# Reshaping a minibinder against a cyanobacterial anti-sigma factor

Picture a glutamate in the middle of a protein surface, a negative charge with leucines and a tyrosine for neighbours. That was the centre of our site, on an anti-sigma regulatory factor from Cyanobacteriota.

Here is the target: MRQRHLRVQSDLSVLTQIQRWFEDFCCQQKPLSVWSEDRRYCLKLAIAEGFSNAVRHAHRGRPLDTPIDLALLLYDDRLEIRIWDYGEPFDPETLEEPKPGTLRQGGYGWFLLRRLSDRVVYERCRDNRNCLIIEQGLDEQITKWEDFFKDE

And here is the 89-residue minibinder we began with: MDIKELAESLIKNSNKGNKQYAIGLVDLLIQVKDVLNNVKNKKLKKEILEYGKDYGKEYEKFFKETGDTKASEAVKKLADEVFKPFKKQ

Modelled complex:
Amino acid sequence: MRQRHLRVQSDLSVLTQIQRWFEDFCCQQKPLSVWSEDRRYCLKLAIAEGFSNAVRHAHRGRPLDTPIDLALLLYDDRLEIRIWDYGEPFDPETLEEPKPGTLRQGGYGWFLLRRLSDRVVYERCRDNRNCLIIEQGLDEQITKWEDFFKDE
Amino acid sequence: MDIKELAESLIKNSNKGNKQYAIGLVDLLIQVKDVLNNVKNKKLKKEILEYGKDYGKEYEKFFKETGDTKASEAVKKLADEVFKPFKKQ
């Protein structure tokens, strides 16, 4: 398993650094370097949404120097992107999916993440952190996303 | 006004405690715009556009709720200009 870790402050200004870190890893790992541009851009946006949620929502009211840890974990069959925060426990599976084209009522980022990747989980860790886990298979097209947007 | 000028205006007009959020929003909107310009799938592009618009509105609200009215107005102008090329897609 190949992996890369990054620790940043709870500061939206570092998003460009995080995106370069992700792109560098993808370029250096052979299974990832052949991904379509659409897939890479989808995961860049997923990282942006996950990081923004950690800063804006989970760490609201916390000091700027509250750490956010990120990890990229490359398995034989998938990439996992992990983002840890110190927010309160939250179960996004209780959210109602917003309809396309309507104003977001909260939780829209969760449903977008589920569309941009094969699987997304937000779980409570034993060390008083939450962990967002974004999973994307190496060999598949964006089949889940395509099935979701099919005409009725 | 172009996107660079609007972004500089947002950062300049934001309160000191909010400058990190202003910078982060500018970076996020630029990344959303880049994705919209490069993603080929039409249904995915539409979804990303709605996300970007909603995200801009959330920041408008955030700046307004924290008393940063000039930044809130600047966010609206910036988001409108960023997404202007994609309104009909």

Every structure and every effect I describe came from a computer prediction, and none was confirmed by experiment.

The binder approached with its second and third helices and the loop between them. A script chose the replacements, and each variant was compared with the best design up to that point, which I will call the template.

## Q20V and Y55E

Let us begin with one replacement on each helix. The binder's Gln20, on helix 2, rested against target Leu64. Its Tyr55, on helix 3, lay against target Ser52 and Arg56 and hydrogen-bonded to both.

Computed binding hardly moved, and the template stayed. Val20 only grazed target Leu12 and Arg56, while Glu55 found no lasting partner. I would infer that the tyrosine contributed less than its hydrogen bonds suggested.

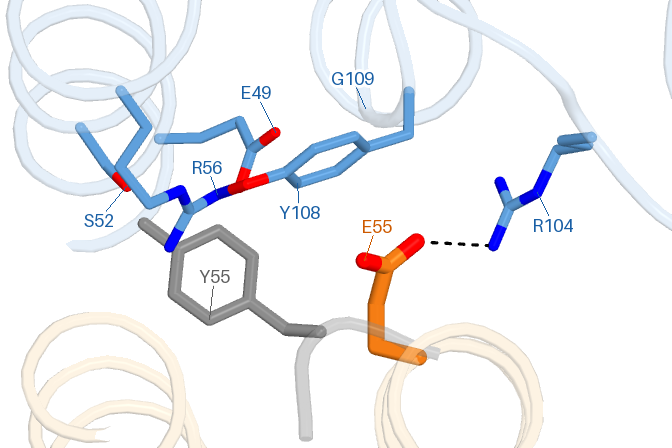
Y55E is shown with the old side chain in gray, the new one in orange and target residues, including Glu49, Ser52 and Arg56, in blue. The close-ups each come from a single predicted structure, whose polar contacts are dashed; the text goes by what most predictions agree on, which may be fewer bonds.

## I23V

On helix 2, the binder's Ile23 leaned on target Ser13, and this replacement shortened it by one carbon.

Predicted affinity was about the same, so the isoleucine remained. Val23 lost the contact and the binder shifted. Helix 2 gave up hydrogen bonds to target Thr16 and Gln19, but the loop gained a salt bridge to target Glu37 and a backbone hydrogen bond to Asp38, which may have evened things out.

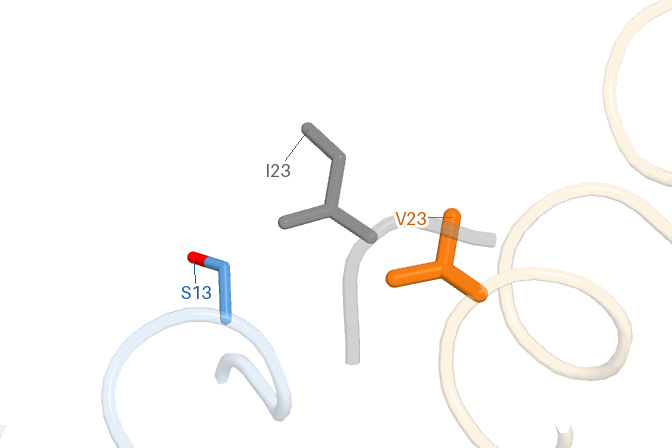
I23V is shown beside target Ser13.

## N41T and Y55H

The binder's Asn41, in the loop, only brushed target Asp38 and Trp145. It was replaced together with Tyr55, the partner of target Ser52 and Arg56.

This variant was expected to bind about as well as the template and was set aside. Thr41 made hydrogen bonds to target Asp38, and His55 held on to nothing consistently. A gain may have offset a loss, although once again the tyrosine looked dispensable.

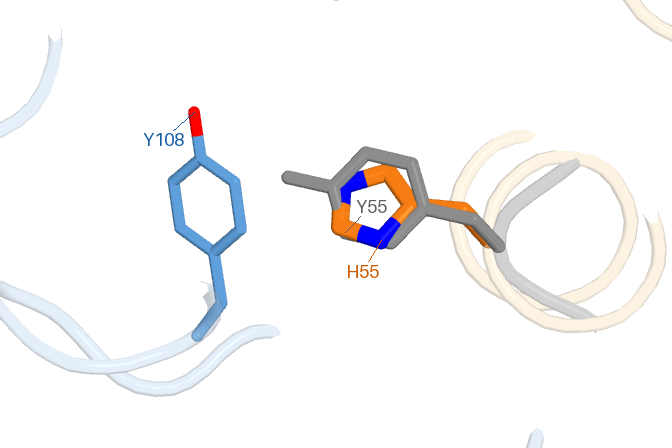
Y55H is shown near target Tyr108, with the old binder laid onto the new pose.

## E50F and Y55W

Both of these replacements fell on helix 3. The binder's Glu50 scarcely reached target Tyr108, and Tyr55 still sat against target Ser52 and Arg56.

Together they were predicted to strengthen binding, and the variant became the template. Phe50 settled against target Pro98, Pro100 and Tyr108. Trp55 covered target Leu45 and Leu112 and hydrogen-bonded to Glu49, the glutamate I opened with. Tryptophan seems well suited to that spot, with a broad ring for the leucines and an NH for the carboxylate. Still, I cannot divide the credit between the two new rings.

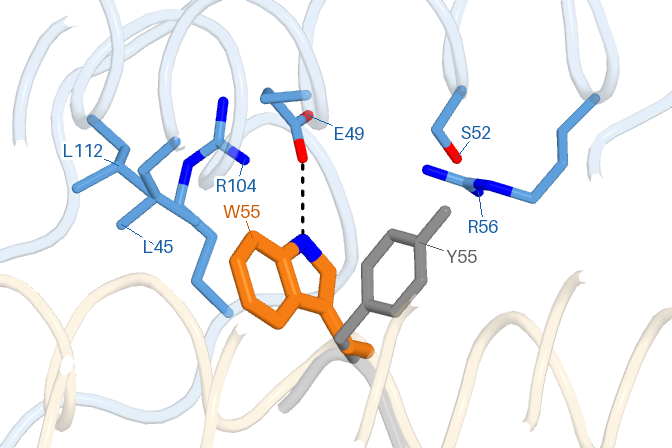
Y55W is shown among target Leu45, Glu49, Ser52, Arg56, Arg104 and Leu112.

## Q20F

In the new template, the binder's Gln20 made only glancing contact with target Asp11 and Ser13. Here it became phenylalanine.

Computed binding went down, and the glutamine stayed. Phe20 pressed against target Asp11 and Leu64, while helix 3 lost contacts with target Glu97, Pro100 and Tyr108. Perhaps a large ring unable to form ordinary hydrogen bonds made a poor neighbour for the charged aspartate.

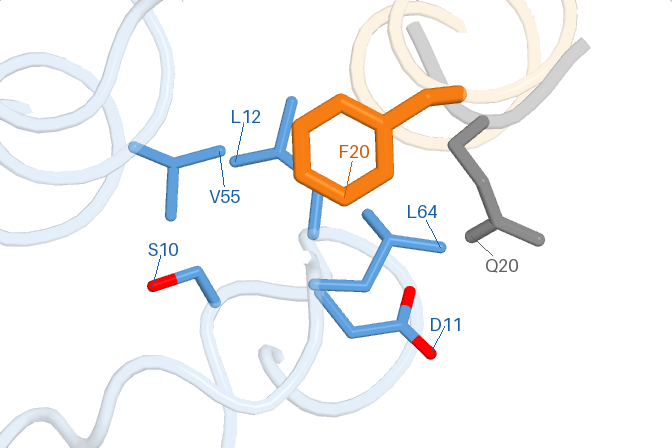
Q20F is shown near target Asp11, Leu12 and Leu64, with the old binder superimposed on the new pose.

## Q31D and N38H

Now move along helix 2. The binder's Gln31 touched target Leu15 and hydrogen-bonded to Gln19, and its Asn38 rested on target Tyr41.

With both replaced, the design was expected to be a far weaker binder and was dropped. No reliable pose emerged, so I have no new contacts to describe. A short, charged side chain beside a leucine could have been costly, but the histidine could equally have been responsible.

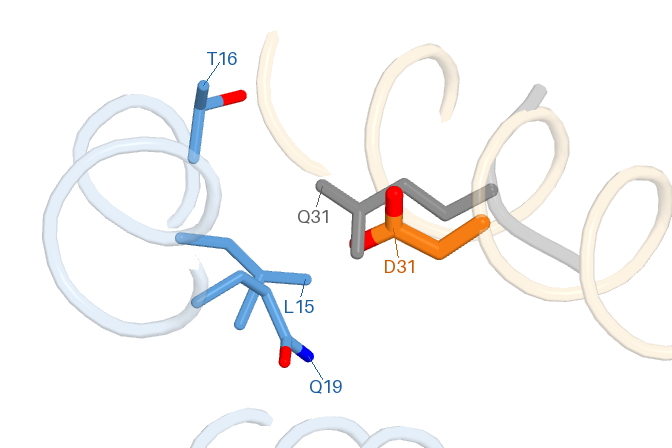
Q31D is shown with target Leu15, Thr16 and Gln19.

## N38W and N41K

This variant replaced two binder asparagines. Asn38 lay on target Tyr41. Asn41 made a backbone hydrogen bond to target Asp38, and it also touched target Phe149 and bonded to that residue's backbone.

The pair was predicted to weaken binding greatly, leaving the template in place. Again the binder could not be positioned with confidence. Both variants that enlarged residue 38 had now fared badly, which hinted at limited room beside target Tyr41, though neither tested that position alone.

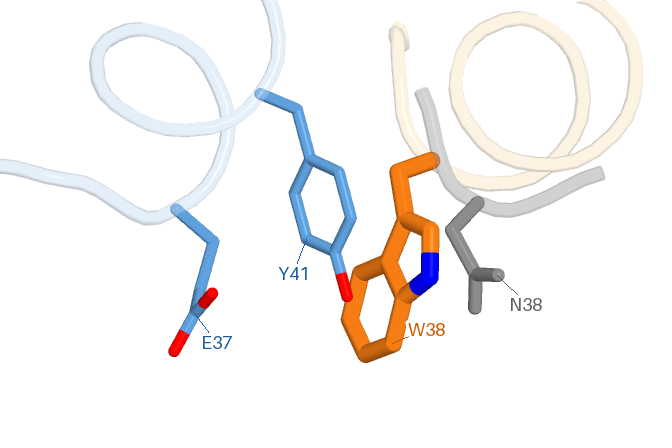
N38W is shown with target Glu37 and Tyr41.

## V39I

In the binder's loop, Val39 only skimmed target Asp38 and Tyr41. Isoleucine added a single carbon.

That was expected to enhance affinity, and Ile39 entered the template. It now packed against both target residues. A few contacts elsewhere disappeared, including those with target Phe149, so the likeliest source of the gain was that the longer side chain filled a small gap.

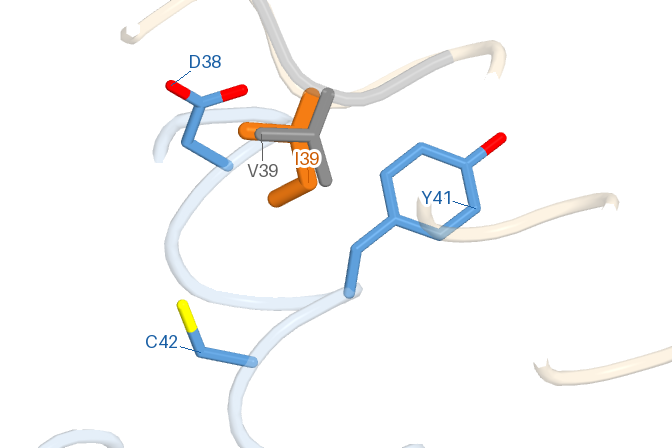
V39I is shown with target Asp38, Tyr41 and Cys42.

## Q31K and N41I

At this stage the binder's Gln31 lay against target Leu15 and Gln19, hydrogen-bonding to the latter, and Asn41 had its backbone hydrogen bond to target Asp38.

Computed binding went down sharply when they were replaced, and neither change was kept. The binder moved, putting Lys31 against target Leu112 and in a salt bridge with Glu49. Ile41 merely touched target Asp38, and the binder's Gln20 lost its hydrogen bonds to target Asp11 and Ser13. Notice that a salt bridge was gained here, but apparently at the price of a better overall fit.

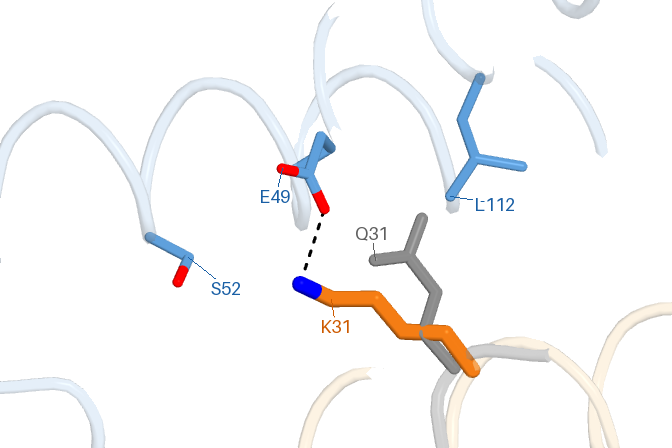
Q31K is shown with target Glu49, Ser52 and Leu112, with the old binder overlaid on the new pose.

## K61D

The binder's Lys61, on helix 3, had no regular partner on the target. This replacement reversed its charge.

The variant was expected to be a stronger binder and took over as the template. Asp61 had no regular partner either. Elsewhere, binder Gln31 gained a hydrogen bond to target Thr16, and binder Tyr51 gained one to target Arg115. The contacts did not really explain the result, though a longer-range electrostatic effect was possible.

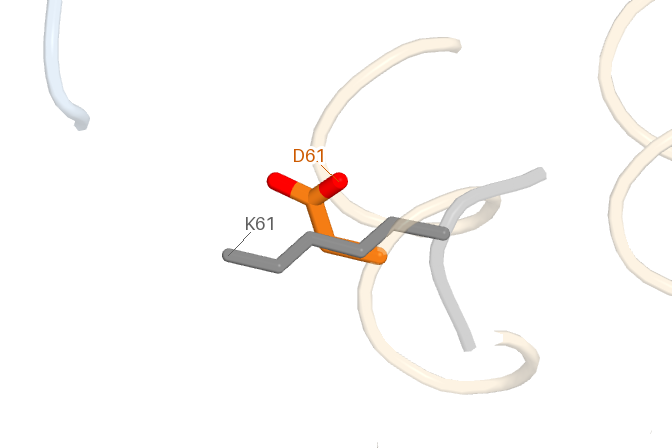
K61D is shown with no target residue close enough to be drawn.

## Q20R, Q31L and E58D

Three binder residues changed at once. Gln20 had hydrogen-bonded to target Asp11 and Ser13. Gln31 had touched target Leu15 and bonded to Thr16 and Gln19. Glu58, on helix 3, had formed a salt bridge with target Arg56 and a hydrogen bond with His57.

Computed binding went up, and all three replacements were carried forward. Arg20 formed a salt bridge with target Asp11 and kept the bond to Ser13. Leu31 lay against target Lys44, whose long hydrocarbon stem can accommodate a nonpolar neighbour, and Asp58 preserved the bridge to Arg56. The new charge pair offered a tempting explanation, but none of the three was tested separately.

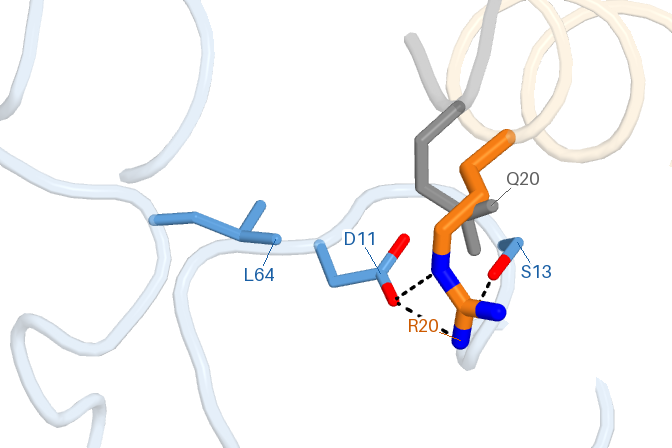
Q20R is shown with target Asp11, Ser13 and Leu64.

## D27W and I39K

The binder's Asp27, on helix 2, hydrogen-bonded to target Thr16, and its Ile39 sat against target Asp38.

Replacing them was expected to reduce affinity severely, and the template was retained. The prediction gave no trustworthy arrangement of the complex, so we can only speculate. Tryptophan may have crowded the surface around target Thr16, or lysine may have been a poor substitute for the branched, nonpolar isoleucine.

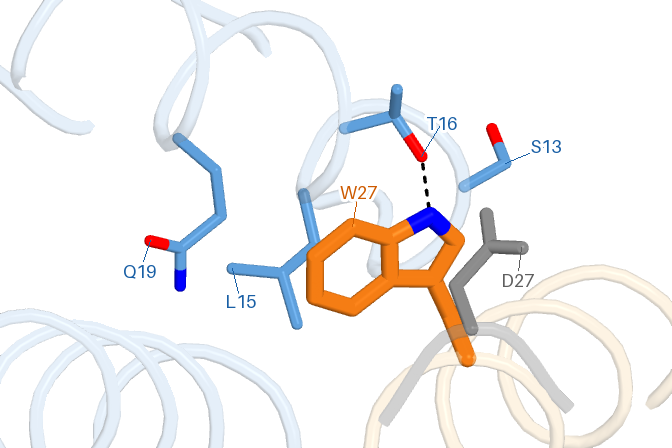
D27W is shown with target Ser13, Leu15, Thr16 and Gln19.

## R20H, K53M and K57S

This variant replaced three positively charged binder residues. Arg20 engaged target Asp11 and Ser13. On helix 3, Lys53 leaned on target Tyr108, and Lys57 had no persistent contact.

Predicted binding was essentially unchanged, so the template stood. His20 touched target Asp11 and Leu64, and its backbone bonded to that of Ser13. Met53 lost hold of the target, and Ser57 just brushed target Gln105. The salt bridge at position 20 thus seemed replaceable, at least in this combination.

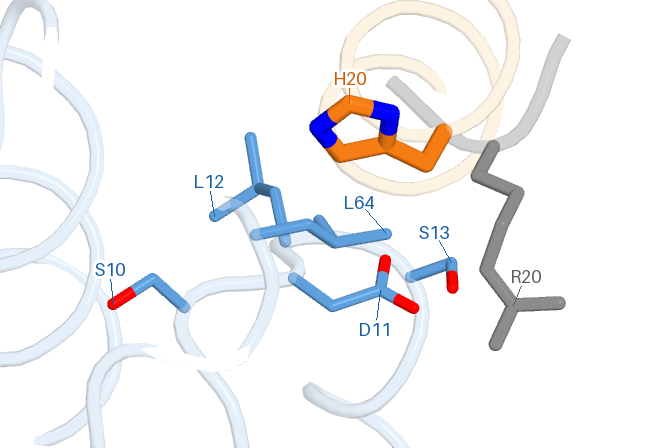
R20H is shown with target Ser10, Asp11, Leu12, Ser13 and Leu64.

## L25A

On helix 2, the binder's Leu25 met target Leu12. Alanine cut that side chain back to a methyl group.

This made little difference to computed binding, and the leucine was kept. Ala25 no longer reached the target, but the binder's Tyr59 picked up the contact with Leu12 and a hydrogen bond to target Ser52, which may have compensated.

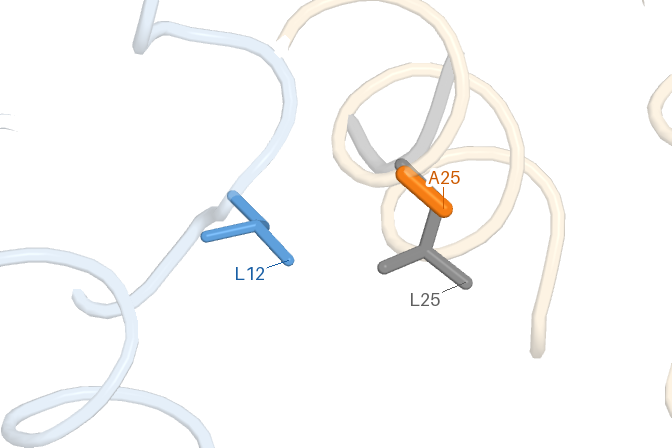
L25A is shown beside target Leu12.

## I39V, E47D and D54A

Each of these replacements shortened a binder side chain. Ile39 touched target Asp38. On helix 3, Glu47 formed a salt bridge with target Arg115, and Asp54 rested on target Tyr108.

The combination was predicted to weaken binding and was not adopted. All three new residues kept those partners, and Val39 also touched target Tyr41. Farther away, however, binder Arg20 lost its salt bridge and hydrogen bond, and binder Tyr21 lost its hydrogen bond to target Arg56. Shorter side chains may have altered how the helices sat. The result also agreed with the earlier preference for Ile39, without isolating it.

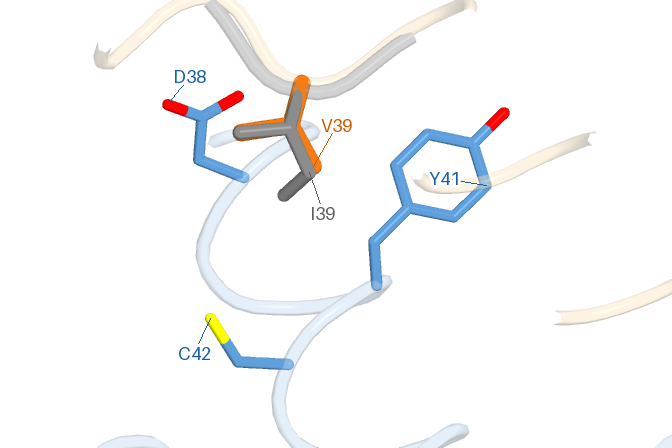
I39V is shown with target Asp38, Tyr41 and Cys42.

## Q20R, Q31L, V39I, E50F, Y55W, E58D and K61D together

The best design overall carried these seven replacements and was expected to be a far stronger binder than the starting one, with a confidently predicted interface.

Here is its sequence: MDIKELAESLIKNSNKGNKRYAIGLVDLLILVKDVLNNIKNKKLKKEILFYGKDWGKDYEDFFKETGDTKASEAVKKLADEVFKPFKKQ

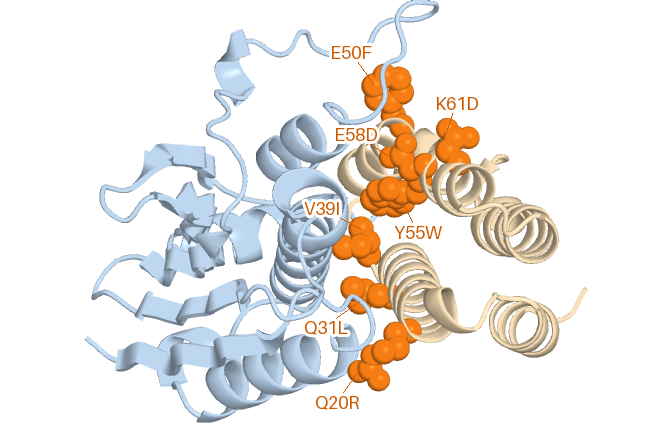
The whole final complex is shown with the target in pale blue, the binder in pale orange and the side chains that differ from the start as orange spheres.

So what did this target want? At the centre, the predictions favored aromatic and nonpolar side chains on helix 3. Trp55 covered target Leu45 and Leu112 while bonding to Glu49, Tyr51 nestled among target Pro98, Tyr108 and Phe111, and Ile48 met target Leu45 and Leu116. The last two binder residues were never varied. Phe50 arrived with the tryptophan but was not among the final contacts.

Around that centre, the predictions favored complementary charges, with binder Arg20, Glu47 and Asp58 facing target Asp11, Arg115 and Arg56, respectively. They preferred isoleucine to valine at binder position 39, in a loop whose backbone bonded to target Asp38, and aspartate to lysine at 61, for unclear reasons. Leucine fitted at 31, while 23 and 25 tolerated trimming.

As for what to avoid, the predictions disfavored phenylalanine at binder position 20, and shortening 39, 47 and 54 together. The largest computed losses came with a charge at 31, a bulky ring at 38, lysine or isoleucine at 41, or tryptophan at 27 alongside lysine at 39. All of those came in paired replacements, so each remained a warning that was never tested alone.